# Side-chain changes in a minibinder against a TY-Chap domain protein

The target was a TY-Chap central domain-containing protein from Burkholderiales: MTTLTTVATTATATEFLLQHLRAEGYQAQTDSDGDIVFRFEGMGYVLCLDADDIQFGKLLLPNVWLIESPQEQQRVLVALDEVNRRIKLVKGHVVRGQVWFCIEMLLLEPQHWTHFLARATRSLAHAASLFASEMHASAE

The starting design was a 67-residue minibinder: SRVEELLFAIKGLLRRGFEAVDALEASGLADPEDVKDVRQSLRDANPTTDEMLYYEIKRRYREEAQQ

Backbone model:
Amino acid sequence: MTTLTTVATTATATEFLLQHLRAEGYQAQTDSDGDIVFRFEGMGYVLCLDADDIQFGKLLLPNVWLIESPQEQQRVLVALDEVNRRIKLVKGHVVRGQVWFCIEMLLLEPQHWTHFLARATRSLAHAASLFASEMHASAE
Amino acid sequence: SRVEELLFAIKGLLRRGFEAVDALEASGLADPEDVKDVRQSLRDANPTTDEMLYYEIKRRYREEAQQ
């Protein structure tokens, strides 16, 4: 952890966001890449700040759904289209056979994520729930 | 990679487990508190598996970019 006197934006924002998440009751920590990781309602989230583009950040919910066949992949793409259409800010896509959801934001300062984390996390959880519901409906 | 394949296998087993727990609950044949406990055990394993898979995917992207 860097002192307040030596790093103005990214490292300070990371510490501030960790303290914020911990104050809200999350077990938050940084990973080896410096990204913030925490869990909410049985799912793992990653908040990725970008030191080369400090206004940009991404809250990621990875590995929501394992794609087990080409037929299932077709169903996944249809379900993702529905989720992407219905839930604000959320982008769902496929990465190496898995479904990922994220919310990307441009904020004046990265510590401003404290204003959006609770809603963004709930929106991602809602997206995962809607996606699963769409998948179960299409399996019939 | 071998690690990714094993994590996919674990994740598939967790999905089969949740499906089986759902069916057990719907049947009404088991004690609801026992069903709740089994579901929670599966739920507890899920985020660790997803976390391990997330980092394996990042490692594989890094390796592919170096070819």

The site lay mainly on the target's strands and loops. It combined a nonpolar patch (Val46, Leu60, Pro62 and Trp100) with an aspartate cluster (Asp31, Asp33 and Asp35), another acidic area at Glu68 and Glu72, and the basic residues Arg39 and Arg96. The binder's first helix met the target loop running from Asn63 to Glu68, while its second helix lay across the strands.

All structures and binding outcomes described here were predicted computationally, and none was measured. Each candidate was made from the best design at that point, called the parent, and compared with it.

## 1. Tyr55Asn

Tyr55Asn, in the binder's second helix, gave a far poorer predicted binder. The tyrosine had rested against target Asp31 and hydrogen-bonded to it. Asparagine can also donate a hydrogen bond but may have been too short to reach. The candidate could not be placed reliably on the target, so its contacts were unknown.

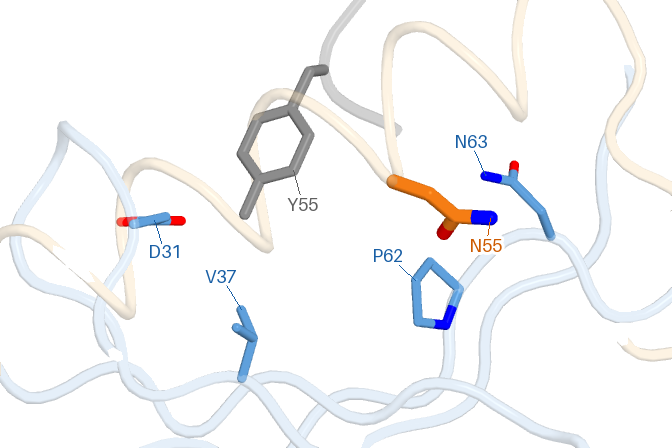
Tyr55Asn laid onto the parent's pose, with the old side chain gray, the new one orange, and target Asp31, Val37, Pro62 and Asn63 blue. Throughout, dashed lines are the polar contacts of just the one model drawn; the text follows the consensus of the predictions, so the two can differ.

## 2. Tyr54Gln

The Tyr54Gln candidate ranked far lower than the parent. The tyrosine ring had sat against target Val46, Leu60, Pro62 and Trp100, and without it no dependable complex emerged. A flexible, polar glutamine was probably a poor substitute for a broad aromatic face on this nonpolar patch.

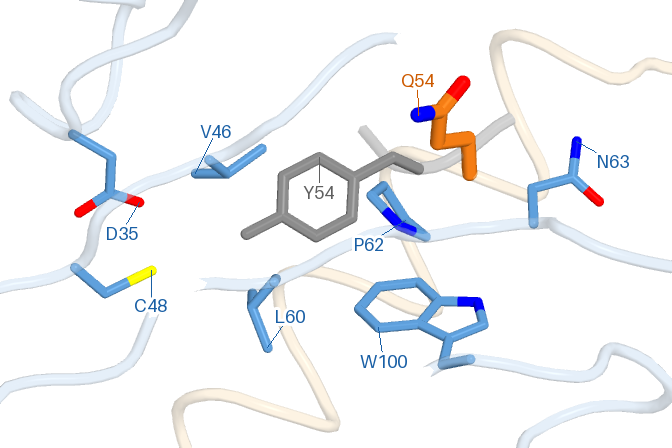
Tyr54Gln among target residues including Val46, Leu60, Pro62 and Trp100.

## 3. Asp50Tyr

Predicted binding was greatly reduced by Asp50Tyr. This second-helix aspartate had lain against target Asn63 and hydrogen-bonded to it through the binder's backbone. A bulky ring may have prevented so close an approach, although the candidate's placement was too uncertain to confirm this.

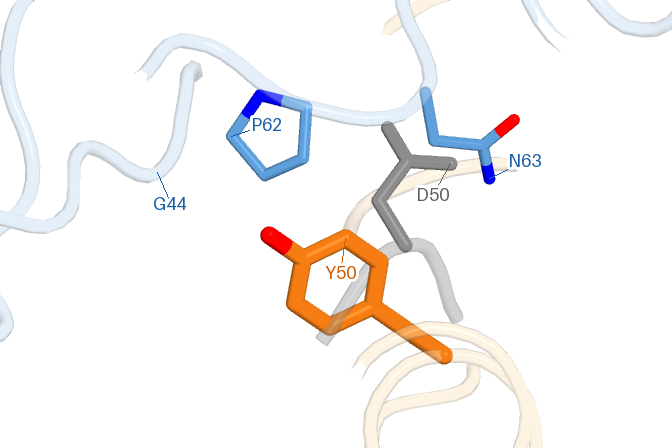
Asp50Tyr beside target Gly44, Pro62 and Asn63.

## 4. Lys11Glu

With Lys11Glu in the first helix, the design was predicted to bind much more weakly. The lysine had hydrogen-bonded to the backbone of target Asn63 and touched Asn63, Leu66 and Gln98. No trustworthy arrangement was found for the candidate. Glutamate cannot donate a hydrogen bond to a backbone carbonyl, and its charge may also have been unwelcome on a largely acidic site.

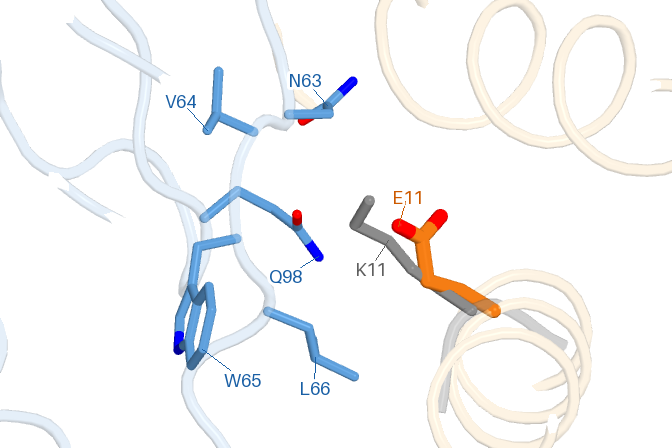
Lys11Glu overlaid on the parent's pose, with target Asn63, Val64, Trp65, Leu66 and Gln98.

## 5. Arg16Met

Arg16Met was predicted to diminish binding sharply. The arginine, on the first helix, had formed a salt bridge with target Glu68. Methionine kept much of the length but none of the charge, and the binder's position became uncertain, suggesting that the ionic pairing mattered.

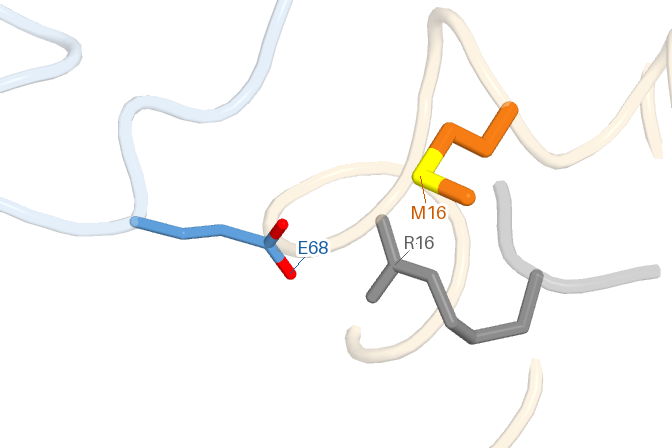
Arg16Met superimposed on the parent's pose near target Glu68.

## 6. Arg15Lys and Tyr55Lys

Together, Arg15Lys and Tyr55Lys ranked far lower, leaving the starting design as the parent. Binder Arg15 had engaged target Trp65, Leu66, Glu68 and Glu72, while binder Tyr55 had met target Asp31. The candidate yielded no reliable complex, and this comparison alone could not divide the loss between the changes.

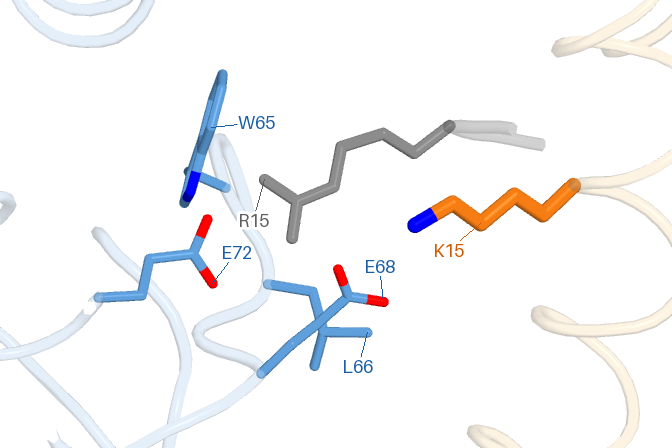
Arg15Lys from the paired change, laid onto the parent's pose with target Trp65, Leu66, Glu68 and Glu72.

## 7. Arg15Lys

On its own, Arg15Lys made a better predicted binder and was carried forward. Like the arginine, the lysine lay along target Trp65 and Glu68, hydrogen-bonded to the Leu66 backbone, and formed salt bridges with Glu68 and Glu72. Binder Phe8 lost touch with target Gln98, so the contacts did not explain the gain. The result did point to Tyr55Lys as the damaging change in candidate 6.

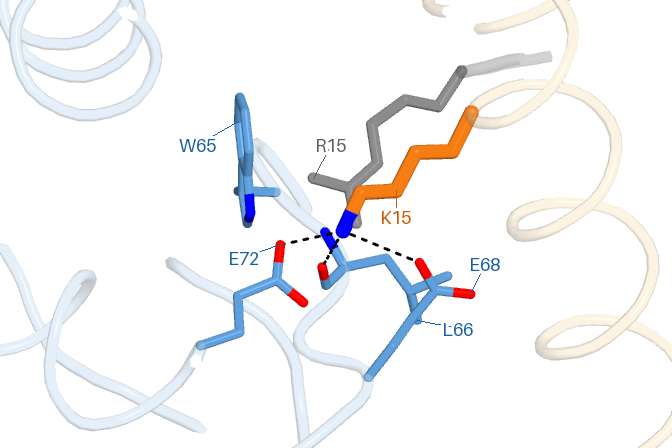
Arg15Lys next to target Trp65, Leu66, Glu68 and Glu72.

## 8. Glu51Met

Glu51Met improved predicted binding, and this candidate became the parent. The second-helix glutamate had formed a salt bridge with target Arg39, whereas methionine settled against Gly44 and Val46. Binder Pro47 also gained contact with target Met43, while binder Lys11 left target Gln98. Covering the edge of the nonpolar patch may have been worth more than a charge pair that competed with water.

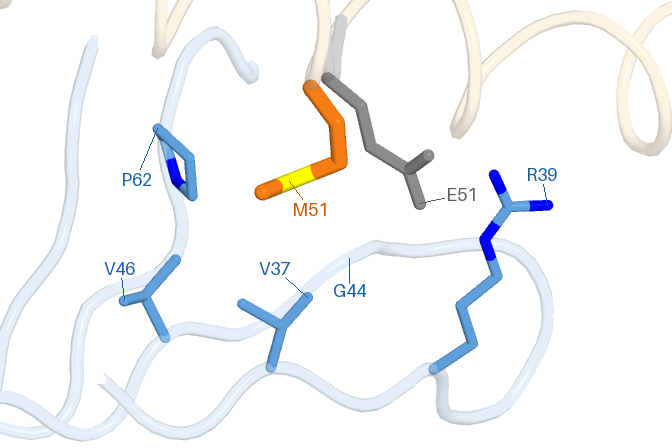
Glu51Met with target Val37, Arg39, Gly44, Val46 and Pro62.

## 9. Asp50Asn and Ile57Gln

Predicted binding was essentially unchanged by Asp50Asn with Ile57Gln, and neither was kept. Asn50 retained the aspartate's contacts and added a hydrogen bond to the backbone of target Asn63. Gln57 also hydrogen-bonded to Asn63, giving up the isoleucine's contact with target Arg96 and Trp100.

Elsewhere, binder Lys11 regained target Gln98, but binder Glu4 and Glu64 lost their salt bridges to target Arg96, and binder Tyr61 left target Val95. The gains and losses may have cancelled.

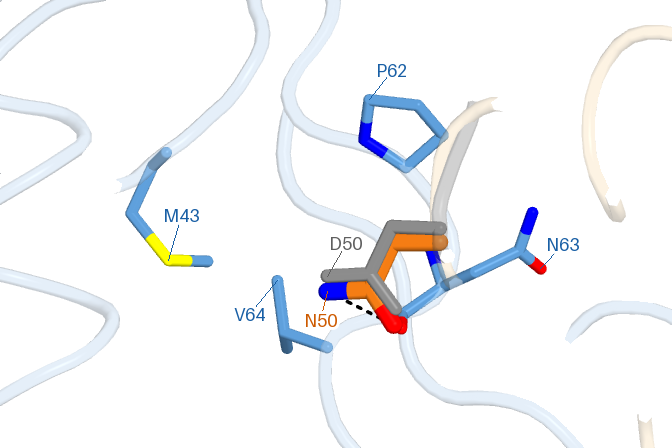
Asp50Asn near target Met43, Pro62, Asn63 and Val64.

## 10. Lys15His

Lys15His produced a far poorer predicted binder. Histidine made no lasting contact with the target, forfeiting the lysine's interactions with Trp65, Leu66, Glu68 and Glu72, although binder Lys11 regained target Gln98. Shorter than lysine or arginine and mostly uncharged at neutral pH, histidine probably lacked the reach and charge suited to this acidic area.

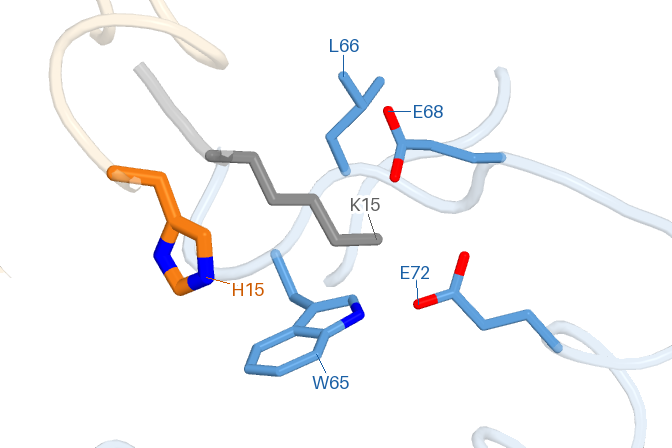
Lys15His shown with target Trp65, Leu66, Glu68 and Glu72.

## 11. Phe8Val and Pro47Tyr

The candidate carrying Phe8Val and Pro47Tyr ranked higher, and both changes were retained. On the first helix, the smaller valine preserved contact with target Leu66. On the second, tyrosine lay against target Arg39, Met43 and Gly44, where proline had met Arg39, Gly42 and Met43.

Binder Asp44 gained a salt bridge to target Arg39, while binder Met51, Tyr61 and Glu64 lost their respective contacts with target Val46, Val95 and Arg96. Replacing a helical proline might have helped the binder settle differently, but neither change was tested alone.

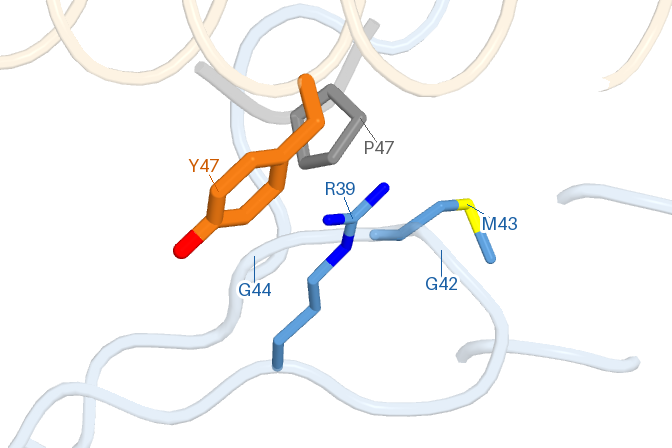
Pro47Tyr beside target Arg39, Gly42, Met43 and Gly44.

## 12. Arg60Ile

Arg60Ile was predicted to boost binding and passed into the parent. The arginine, late in the second helix, had placed a positive charge close to target Arg96. Isoleucine instead rested against that residue, probably relieving repulsion while offering nonpolar surface to its long side chain. Contacts also returned between binder Lys11 and target Gln98, and between binder Tyr61 and target Val95.

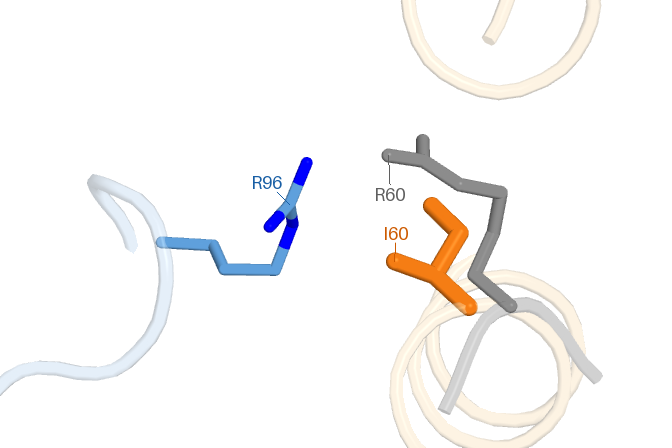
Arg60Ile alongside target Arg96.

## 13. Lys15Tyr and Lys58Asp

Combining Lys15Tyr with Lys58Asp reduced predicted binding. Tyr15 touched target Leu66 and kept the hydrogen bond to its backbone, but lost Trp65 and the salt bridges to Glu68 and Glu72. Binder Lys58 had paired with target Asp31, Asp33 and Asp35, whereas Asp58 brought a like charge near Asp33.

Binder Lys11 and Leu53 also parted from target Gln98, and Leu53 from target Asn63. Each change removed a positive charge facing acidic residues, so either could have contributed.

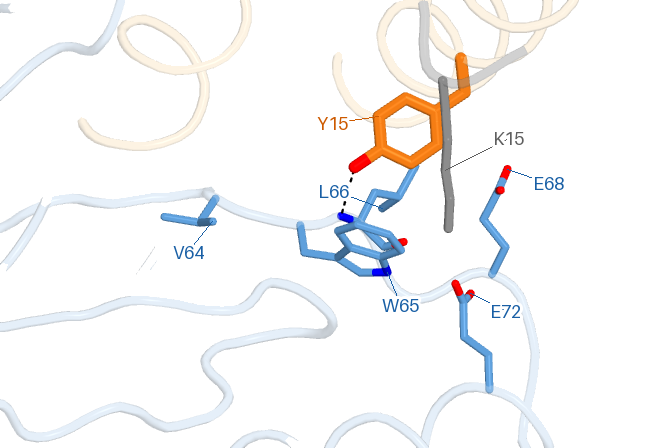
Lys15Tyr with target Val64, Trp65, Leu66, Glu68 and Glu72.

## 14. Tyr61Ala

Tyr61Ala ranked about level with the parent and was not adopted. The tyrosine had leaned on target Val95 and Arg96, while alanine had no persistent partner. These contacts, toward the end of the second helix, apparently contributed little despite the size of the ring.

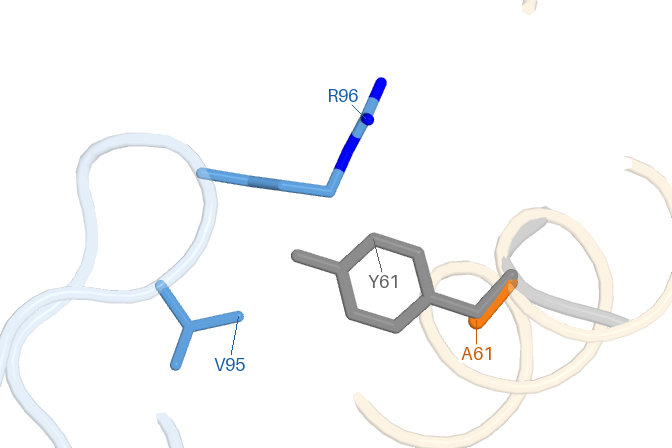
Tyr61Ala near target Val95 and Arg96.

## 15. Lys58Arg

Lys58Arg left predicted binding about the same, so the lysine stayed. Arginine reproduced the salt bridges to target Asp31, Asp33 and Asp35 and the close fit against Asp33. The cluster seemed to accept either long, positively charged side chain.

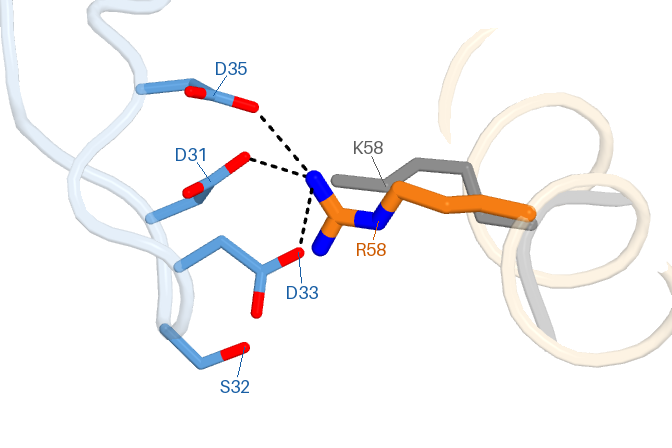
Lys58Arg beside target Asp31, Ser32, Asp33 and Asp35.

## 16. Tyr47Val

With Tyr47Val, the candidate was predicted to bind about as tightly as the parent, which was retained. Valine still touched target Arg39 and Met43 but met Gly42 in place of Gly44. Target Arg39 exchanged its salt bridge with binder Asp44 for a hydrogen bond with binder Thr48. An aromatic ring therefore appeared unnecessary at position 47.

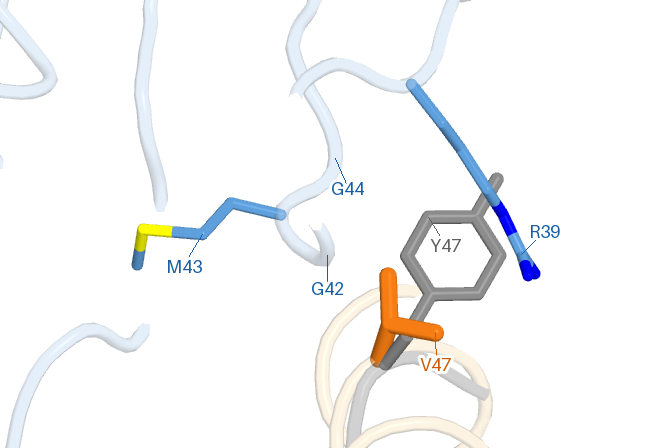
Tyr47Val next to target Arg39, Gly42, Met43 and Gly44.

## 17. Arg43Ile and Tyr61Ala

Arg43Ile with Tyr61Ala made a comparable predicted binder and was set aside. The second-helix arginine had only grazed target Arg39 and Gly42, whereas isoleucine sat against Gly42. Ala61 again lacked the tyrosine's contacts with target Val95 and Arg96. Because Tyr61Ala alone had been neutral, the added isoleucine contact seemed to offer little.

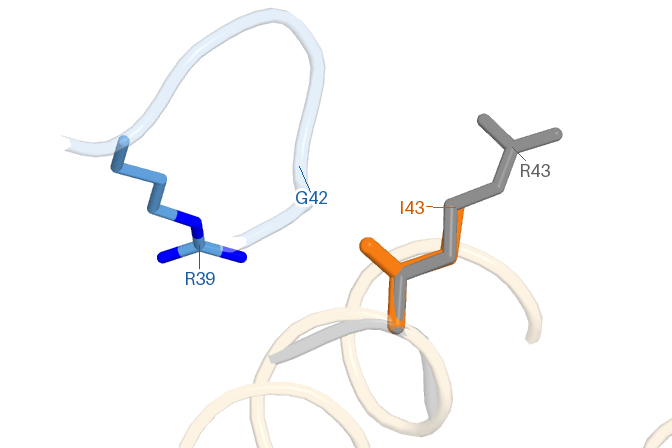
Arg43Ile with target Arg39 and Gly42.

## 18. Arg43Glu

Arg43Glu made no appreciable difference to the ranking, and the parent stood. Glutamate, like arginine, merely brushed target Arg39 and Gly42. The position was probably too peripheral for even a charge reversal to matter.

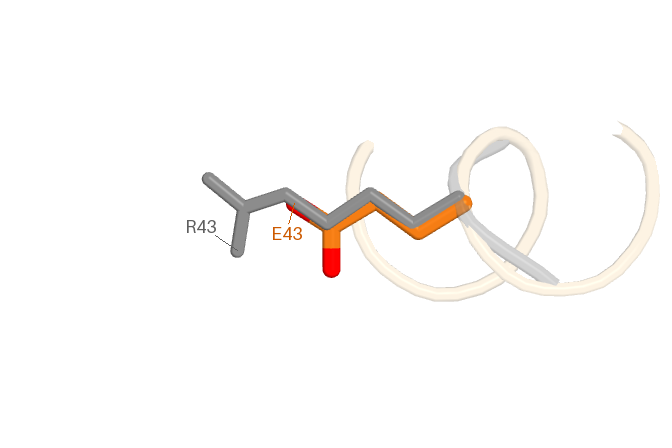
Arg43Glu, with no target residue close enough to be drawn.

## The final design and what the target favored

The best design was candidate 12, which carried Phe8Val, Arg15Lys, Pro47Tyr, Glu51Met and Arg60Ile. It ranked far higher than the starting design, and its interface was predicted with confidence.

Its sequence was: SRVEELLVAIKGLLKRGFEAVDALEASGLADPEDVKDVRQSLRDANYTTDMMLYYEIKRIYREEAQQ

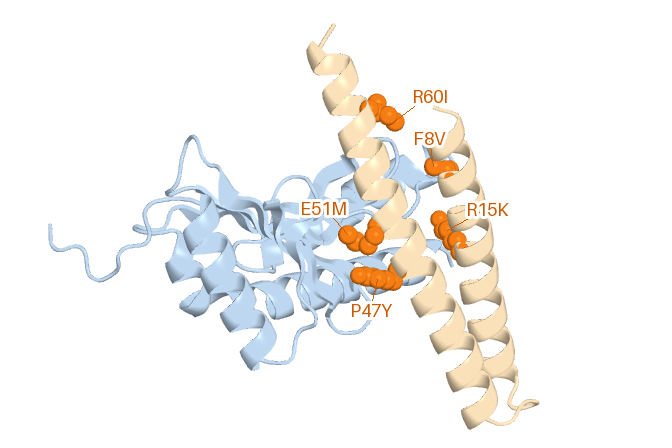
The whole final complex, with the target pale blue, the binder pale orange, and side chains that differ from the start as orange spheres.

On the binder's second helix, the predictions favored tyrosine at position 54 over the target's nonpolar patch and tyrosine at 55 against target Asp31. They preferred methionine to glutamate at 51, and isoleucine to arginine at 60, beside target Arg96. A compact polar residue suited position 50 near target Asn63, and either lysine or arginine suited 58 at the aspartate cluster.

On the first helix, they favored long, positive side chains: lysine at 11 for the backbone of target Asn63, lysine ahead of arginine at 15 for target Glu68 and Glu72, and arginine at 16 for Glu68.

Binder positions 43 and 61 tolerated the substitutions tried, and 47 accepted valine as readily as tyrosine. The predictions argued against replacing the rings at 54 and 55 with flexible polar side chains, adding bulk at 50, removing the positive charges at 11, 15 or 16, and setting like charges close together across the interface.